# Substitutions in a minibinder against glucose-6-phosphate isomerase

The target is glucose-6-phosphate isomerase from the TACK group: MANATKPYSVAIDLGSGALKSFNKKVEVKLRDLRGFFYDRGAVDAAVYGLKNPTVYEYFENSQPSARGQMNFGVTTLNPGKVGSEYYMTRGHYHAKKRAAEIYVGLGGKGIVVMQTKEGRFFHSPISRGRIVYIPPLWAHRTVNTGEEKLSFFYAYASDAGHDYGTIRRKGFAKLVVEKGGRPKIIDNPKYSP

The starting minibinder is: MSERKKRMAFIMAGLSYASENMSAKEFTRLYKKIVKKSGLNKKEKKTLKKLFKDLLKEVKARE

Structure prediction before any mutation:
Amino acid sequence: MANATKPYSVAIDLGSGALKSFNKKVEVKLRDLRGFFYDRGAVDAAVYGLKNPTVYEYFENSQPSARGQMNFGVTTLNPGKVGSEYYMTRGHYHAKKRAAEIYVGLGGKGIVVMQTKEGRFFHSPISRGRIVYIPPLWAHRTVNTGEEKLSFFYAYASDAGHDYGTIRRKGFAKLVVEKGGRPKIIDNPKYSP
Amino acid sequence: MSERKKRMAFIMAGLSYASENMSAKEFTRLYKKIVKKSGLNKKEKKTLKKLFKDLLKEVKARE
């Protein structure tokens, strides 16, 4: 794309998290995440009862897939639950093993859960003003544990790629659920390392 | 709308849960019984049929 070879600037409305200019928008609805939530029956019920609600969307300035180029944007993740499991992003490893990613919280509150294929696990809060560094080889998933939209800026190498398939087949080792009115991280019984 | 919609949501969740532990024959028989006995309107039957077909693929894949 010709625009990726010239300098440009883009505004973020820090109050709303809105990215003022973008060349890609993706909306992820609950049905799209059926294979990623623990309770698939609860997904099917909610898809019907809530008319397949949007779970999250992201607005991105994508560059050509090339070394040294970066994509960046804002994700807005709605509050909600499937059963007791909080709304979340799909989760993925980068296809390129050397790719890292940075998140900057813009509003709302949540948790970023991260894991390696070797079984290491880490989590971090994300909220306004918090930067989360996601190193190479760490799969990541962001979870909205609040009652308002969670928004965060992200940036990653444009040639990183996304490996959703490993997450779909094996799952995440942990689930983030509401217990006793609070977020809790628990083991995923369906996780297949 | 809320009562009928809640009932349909319950049926859809129940069908999904049932699909996890049944053979394809048992699951198909359950689906047909639900359609026959649950008083679904035309739109609800189409919606449930779509879910049933998707779930049946998963049931058959594990057999």
């Amino acid at each position: 794309m010709a625009n990726a070879t010239k300098p440009y600037s883009v505004a973020i409305d820090l109050g709303s998290g809105a990215l003022k200019s973008f060349n890609k928008k993706v909306e992820v609805k609950l049905r799209d995440l059926r294979g990623f939530f623990y309770d698939r029956g609860a997904v099917d019920a909610a898809v019907y009862g809530l008319k397949n609600p949007t779970v999250y969307e992201y607005f991105e300035n994508s560059q050509p897939s090339a070394r040294g180029q970066m994509n960046f944007g804002v994700t807005t993740l709605n509050p909600g639950k499937v059963g007791s499991e909080y709304y979340m992003t799909r989760g993925h490893y980068h296809a390129k093993k050397r790719a890292a990613e940075i998140y900057v919280g813009l509003g709302g509150k949540g948790i970023v859960v991260m894991q390696t294929k070797e079984g290491r696990f880490f989590h971090s809060p994300i909220s306004r003003g918090r930067i989360v560094y996601i190193p190479p080889l760490w799969a990541h998933r962001t979870v909205n544990t609040g009652e308002e939209k969670l928004s965060f800026f992200y940036a990653y190498a444009s040639d990183a790629g996304h490996d959703y398939g490993t997450i779909r087949r094996k799952g995440f080792a942990k689930l983030v659920v509401e217990k006793g009115g609070r977020p809790k991280i628990i083991d995923n019984p369906k996780y297949s390392p | 709308m809320s009562e009928r919609k809640k009932r349909m949501a319950f049926i859809m969740a129940g069908l999904s849960y049932a699909s996890e532990n049944m053979s394809a024959k048992e699951f198909t028989r359950l689906y047909k019984k639900i359609v026959k006995k649950s008083g679904l309107n035309k739109k609800e039957k189409k919606t449930l049929k779509k879910l049933f077909k998707d779930l049946l693929k998963e049931v058959k894949a594990r057999e």

All structures and binding effects here are computed predictions, not experimental findings.

## Leucine in place of Tyr17

Tyr17, on the binder's first helix, hydrogen-bonds to target Asp39 and rests against target Asp39 and Gly41. The leucine variant is predicted to lose much of its affinity. It has no reliable placement, plausibly because leucine lacks both ring and hydroxyl. The starting sequence remains the best design so far, the basis for each new variant until one improves on it.

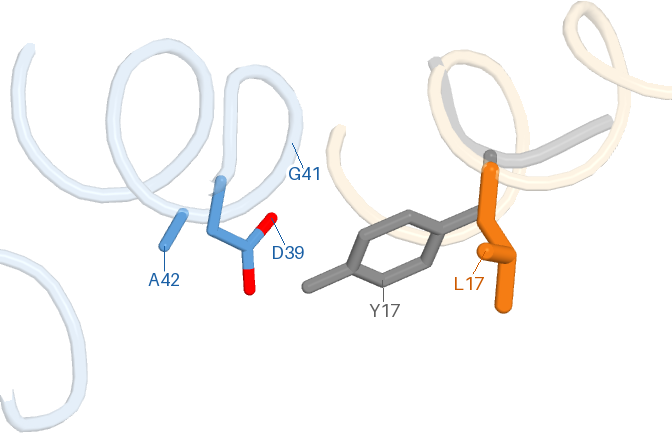
Leucine (orange) in place of Tyr17 (gray), with target Asp39, Gly41 and Ala42 in blue. In every panel, a dashed line is a polar contact in that particular model; the description keeps to bonds found in a majority of the models.

## Glutamate in place of Ala13

Ala13, a turn earlier, sits against target Gly41. With glutamate, predicted affinity is greatly diminished, and the binding mode is uncertain. Such a close approach to the target backbone probably leaves little room for a long, charged side chain.

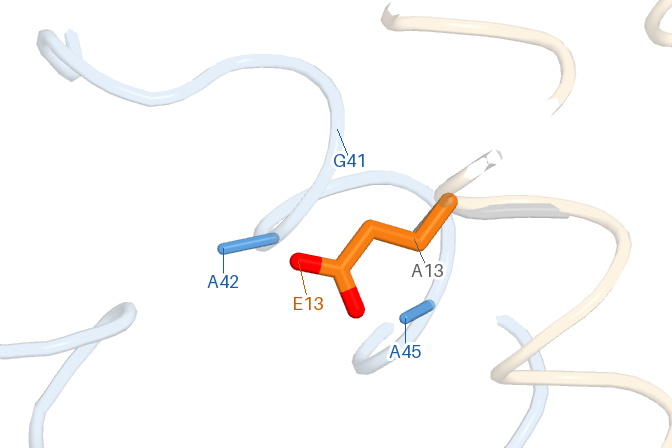
Glutamate in place of Ala13, overlaid on the earlier pose beside target Gly41, Ala42 and Ala45.

## Tyrosine in place of Ser16, isoleucine in place of Leu55, aspartate in place of Glu58

Ser16 hydrogen-bonds to target Asp44. On the binder's third helix, Leu55 grazes target Arg34 and Asp44, and Glu58 forms a salt bridge with that arginine. With these substitutions introduced, modelled affinity falls steeply. No dependable complex emerges; tyrosine may crowd the site, or aspartate may fall short of the arginine.

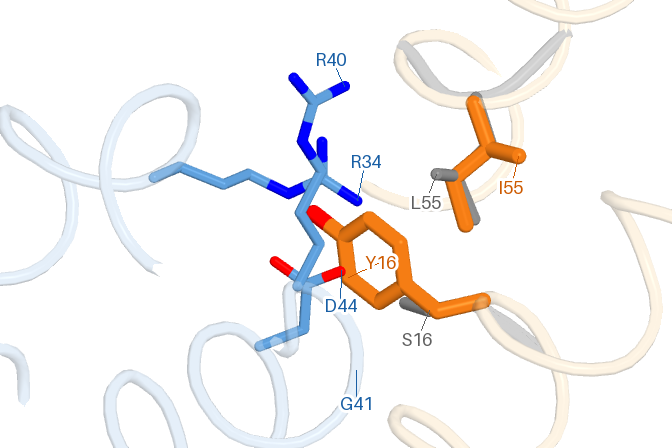
Tyrosine in place of Ser16 and isoleucine in place of Leu55, overlaid on the earlier pose near target Arg34 and Asp44.

## Serine in place of Ala9

Binder Ala9 contacts target Ala45. The consequence of serine is that predicted binding worsens. The docking becomes uncertain, perhaps because a hydroxyl gives up water only to face a methyl group.

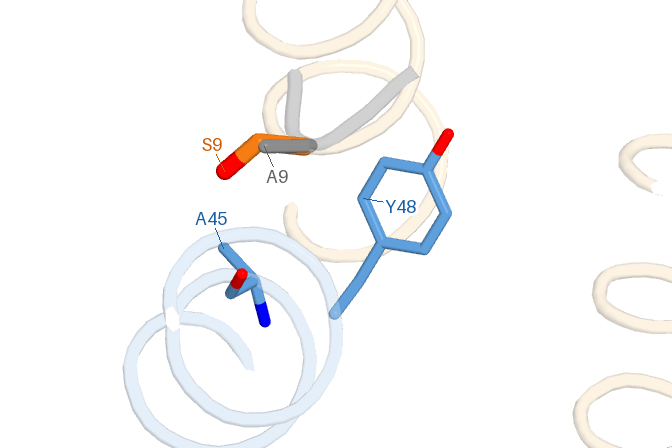
Serine in place of Ala9, overlaid on the earlier pose beside target Ala45 and Tyr48.

## Isoleucine in place of Leu15

Leu15, on the first helix, has no persistent target contact. Following the substitution, predicted binding is enhanced. Isoleucine makes no lasting contact either, so the interface does not explain the gain. Ile15 is carried forward.

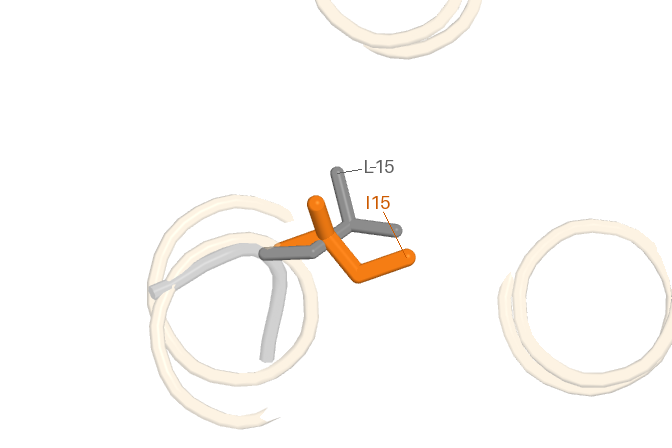
Isoleucine in place of Leu15, with no target residue near enough to draw.

## Glycine in place of Ala13, glutamate in place of Tyr17, alanine in place of Leu51

Ala13 and Tyr17 together cover target Gly41 and Asp39, while Leu51 leans on target Asp44. This variant is expected to bind far more weakly than the best design so far. Its position is unresolved; lost packing, a more flexible helix and repulsion from target Asp39 could each contribute.

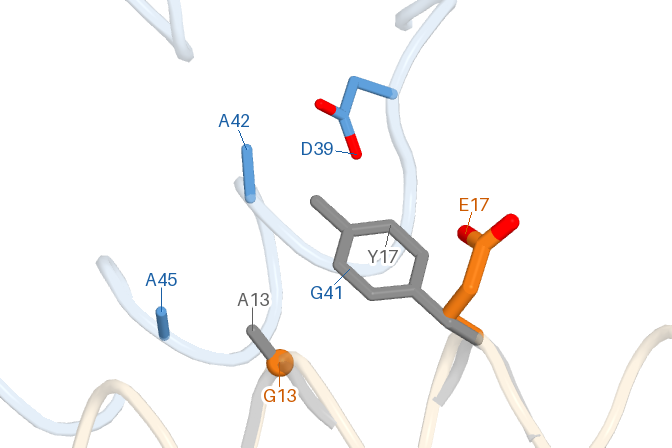
Glutamate in place of Tyr17 and glycine in place of Ala13, overlaid on the earlier pose near target Asp39 and Gly41.

## Glutamate in place of Ala9, phenylalanine in place of Tyr17, leucine in place of Lys33

Ala9 meets target Ala45, Tyr17 bonds to target Asp39, and Lys33, on the second helix, has no regular target partner. Computed affinity is sharply diminished. Glu9 lies against target Ala45, Tyr48 and Gly49, while Phe17 and Leu33 hold no stable contact. Charge on a nonpolar patch and the missing hydroxyl are both suspects.

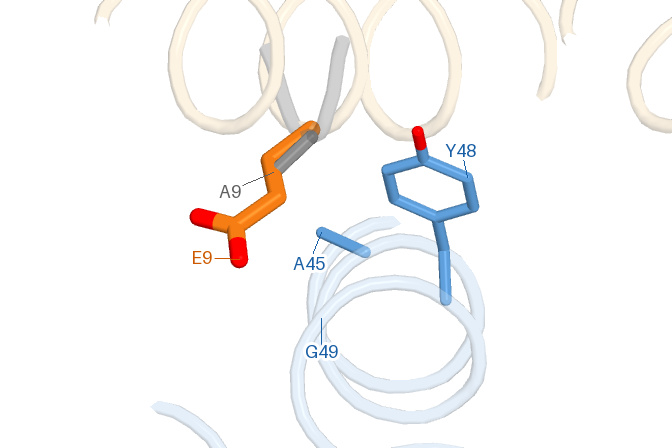
Glutamate in place of Ala9, with target Ala45, Tyr48 and Gly49.

## Alanine in place of Glu44

Binder Glu44, on the third helix, only brushes target Tyr48. With alanine introduced, predicted affinity falls a long way. No trustworthy pose remains, which so slight a contact does not explain.

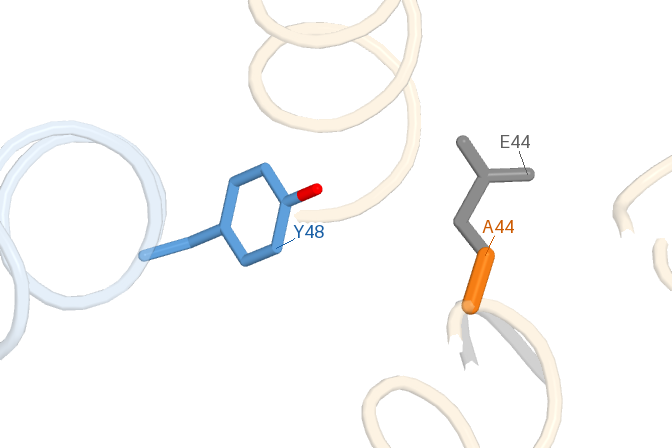
Alanine in place of Glu44, with target Tyr48.

## Lysine in place of Ala9

Ala9 faces target Ala45. The effect of lysine is that modelled binding worsens greatly. The complex is poorly defined, and I suspect this spot disfavors polar groups generally.

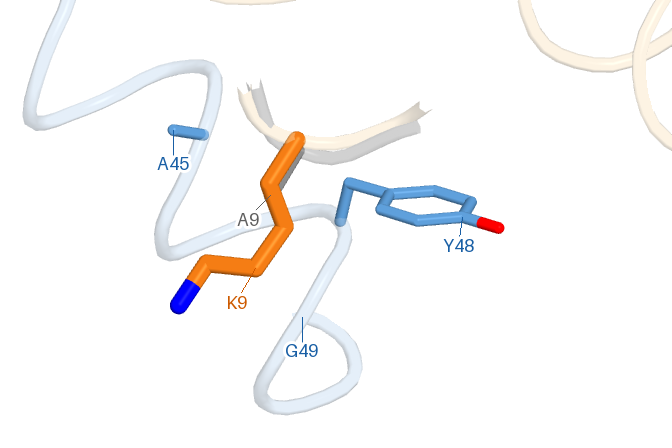
Lysine in place of Ala9, with target Ala45, Tyr48 and Gly49.

## Lysine in place of Ser16, glutamine in place of Tyr17, valine in place of Leu51

Ser16 and Leu51 engage target Asp44, and Tyr17 engages target Asp39 and Gly41. Following these substitutions, predicted binding is much reduced, with no settled pose. Lysine might pair with an aspartate, but any such benefit seems outweighed by disrupted hydrogen bonds and packing.

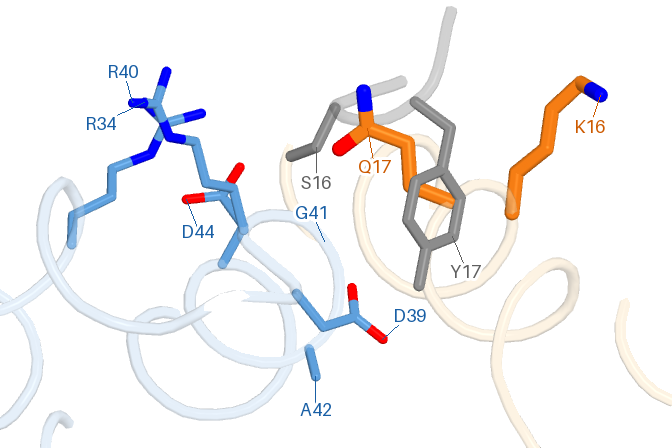
Glutamine in place of Tyr17 and lysine in place of Ser16, near target Asp39, Gly41 and Asp44.

## Methionine in place of Leu55

Leu55 lightly touches target Arg34 and Asp44. The methionine variant is predicted to lose a great deal of affinity, and cannot be placed reliably. Those marginal contacts offer little explanation; leucine may instead support the binder's fold.

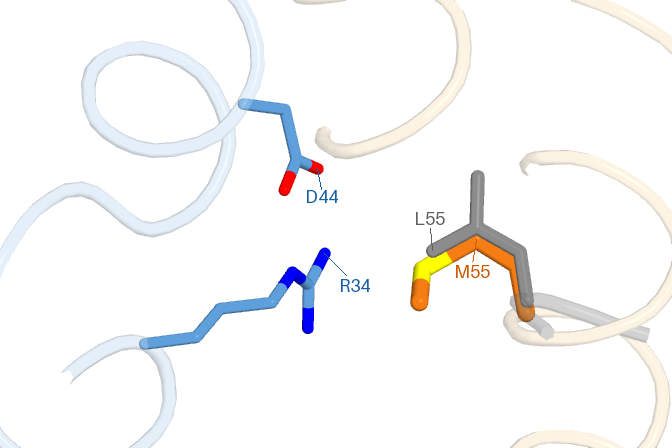
Methionine in place of Leu55, with target Arg34 and Asp44.

## Glutamine in place of Tyr17

Tyr17 bonds to target Asp39 and covers target Gly41. With glutamine alone, expected affinity is severely diminished. Gln17 keeps no consistent contact, suggesting that a hydrogen-bonding group needs the ring's reach and rigidity here.

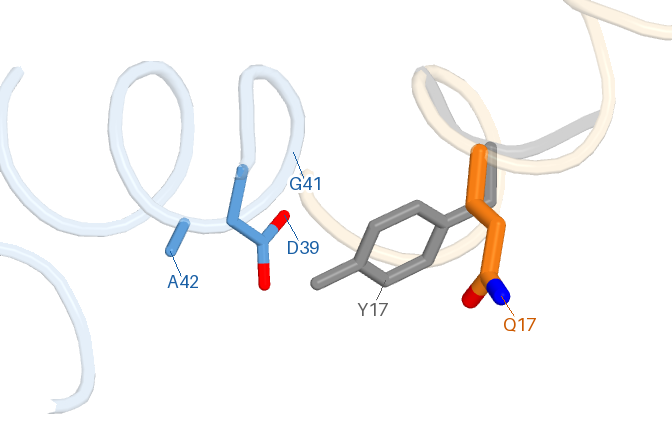
Glutamine in place of Tyr17, with target Asp39, Gly41 and Ala42.

## Asparagine in place of Met8, lysine in place of Met12, tryptophan in place of Ser16

Both first-helix methionines lie against target Tyr48, and Ser16 bonds to target Asp44. With all three replaced, computed affinity plunges and the arrangement is uncertain. Polar residues probably suit the aromatic ring poorly, and tryptophan may not fit, but the effects cannot be separated.

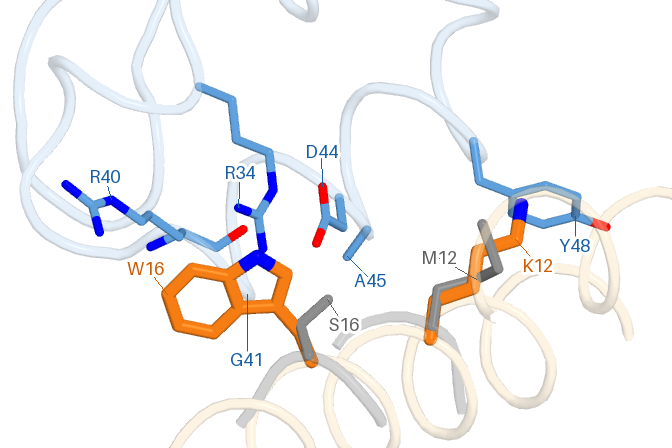
Tryptophan in place of Ser16 and lysine in place of Met12, overlaid on the earlier pose near target Asp44 and Tyr48.

## Leucine in place of Ala9

Ala9 offers just a methyl group to target Ala45. The consequence of leucine is that predicted binding improves. Leu9 reaches target Ala45, Gly49 and Leu50. Binder Met12 picks up target Ala45, and binder Lys50 and Leu51 meet target Tyr48, which Met8 releases. Broader nonpolar packing is the likely benefit, and Leu9 joins Ile15 in the best design so far.

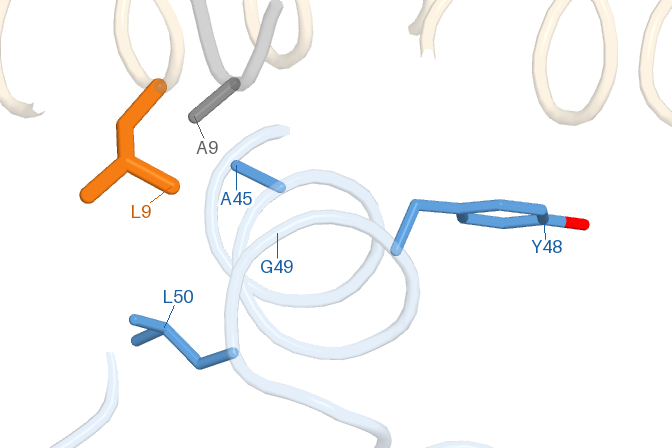
Leucine in place of Ala9, with target Ala45, Tyr48, Gly49 and Leu50.

## Alanine in place of Met12

Met12 now spans target Ala45, Tyr48 and Gly49. Following truncation to alanine, modelled binding is drastically reduced. No convincing pose survives, presumably because a methyl group leaves a gap in the hydrophobic contact.

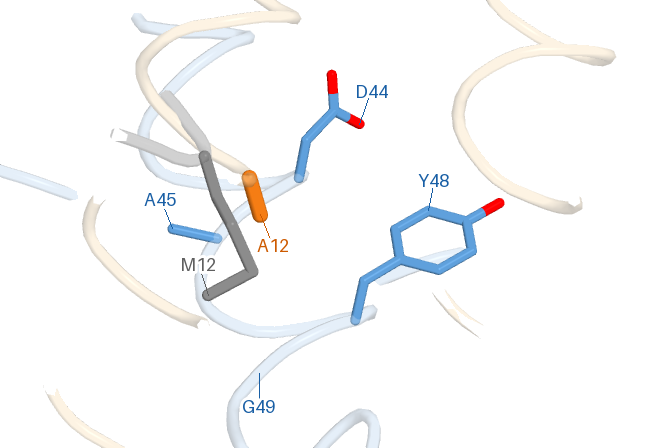
Alanine in place of Met12, with target Ala45, Tyr48 and Gly49.

## Methionine in place of Leu9, leucine in place of Met12, threonine in place of Lys50

Leu9 and Met12 together cover target Ala45, Tyr48, Gly49 and Leu50, and binder Lys50 touches target Tyr48. This variant is predicted to gain affinity, and all three substitutions are kept.

Met9 lies across target Ala45, Tyr48 and Gly49, Leu12 meets that tyrosine, and Thr50 has no lasting contact. Binder Lys5 gains packing against target Gly49, and Met8 returns to target Tyr48. That ring loses its contact with binder Leu51 and a hydrogen bond from binder Asp54, while Ser16 loses packing against target Asp44. The first helix may fit better, though no single substitution can be credited.

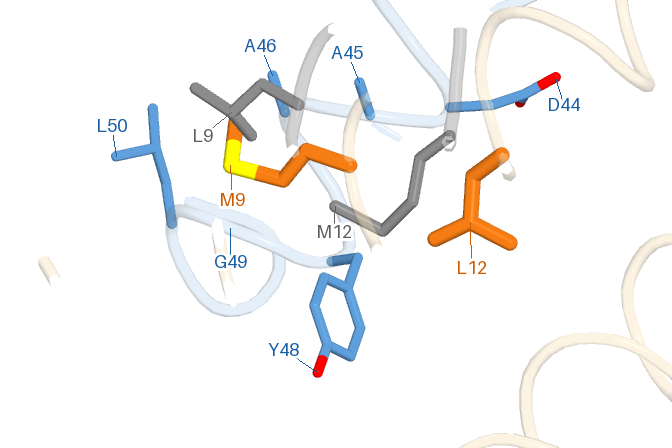
Methionine in place of Leu9 and leucine in place of Met12, near target Ala45, Tyr48 and Gly49.

## Lysine in place of Met9

Met9 covers target Ala45, Tyr48 and Gly49. With lysine, predicted affinity is heavily diminished and the docking is unclear. The side chains are similar in length, so charge is the likely problem.

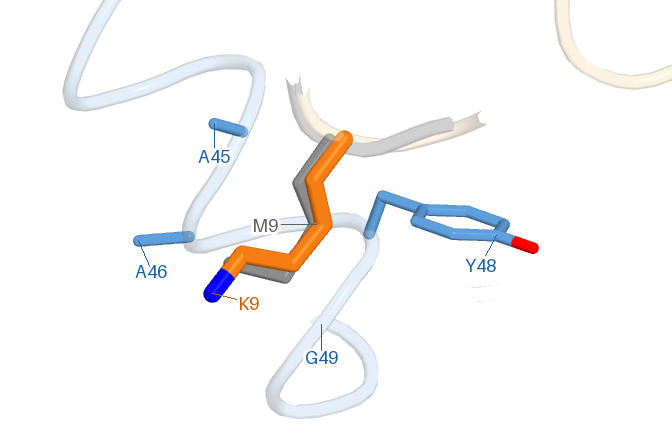
Lysine in place of Met9, with target Ala45, Tyr48 and Gly49.

## Arginine in place of Lys5, glutamine in place of Glu20, lysine in place of Glu58

Lys5 hydrogen-bonds to the backbone of target Gly49, and Glu20 skims target Arg40 and Lys190. Binder Glu58 pairs with target Arg34. With these substitutions introduced, computed affinity falls sharply, leaving no credible pose. Turning a salt bridge into a repulsion is a plausible cause, although it is not tested alone.

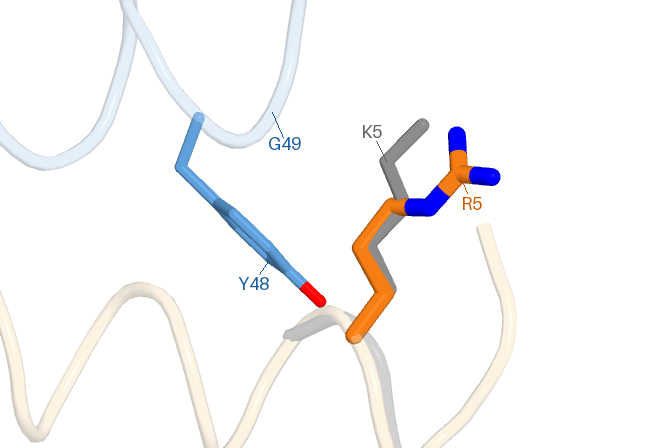
Arginine in place of Lys5, overlaid on the earlier pose beside target Tyr48 and Gly49.

## The final design and what the target wants

The overall best design carries methionine in place of Ala9, leucine in place of Met12, isoleucine in place of Leu15 and threonine in place of Lys50. It has a confidently modelled interface and far better predicted binding than the start: MSERKKRMMFILAGISYASENMSAKEFTRLYKKIVKKSGLNKKEKKTLKTLFKDLLKEVKARE

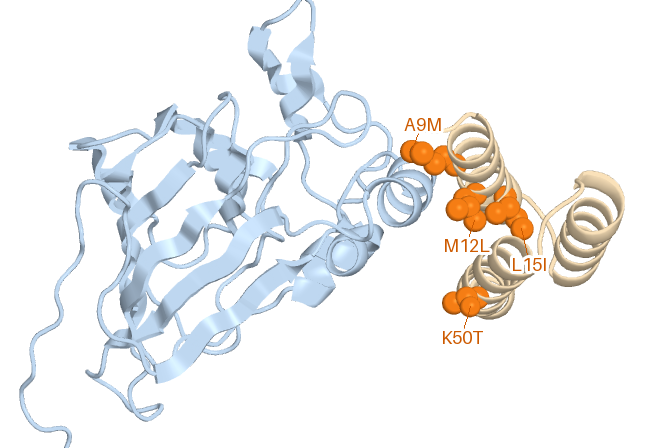
The final complex, with the target pale blue, the binder pale orange and the substituted side chains as orange spheres.

The predictions favor sizeable nonpolar side chains at binder positions 8, 9 and 12, covering target Ala45, Tyr48 and Gly49, with binder Lys5 and Thr47 alongside. Further along, they favor a small Ala13 against target Gly41, Ser16 bonding to target Asp44, and Tyr17 reaching target Asp39. On the third helix, Leu51 rests on target Asp44 and Glu58 pairs with target Arg34. The evidence for positions 5, 8, 16, 51 and 58 comes only from combined substitutions, and Thr47 is untested.

The predictions disfavor polarity or charge at position 9, truncation at 12, glutamate at 13 and every replacement tried for Tyr17. They also favor keeping Ile15, Glu44 and Leu55, even though these binder residues make little or no contact with the target.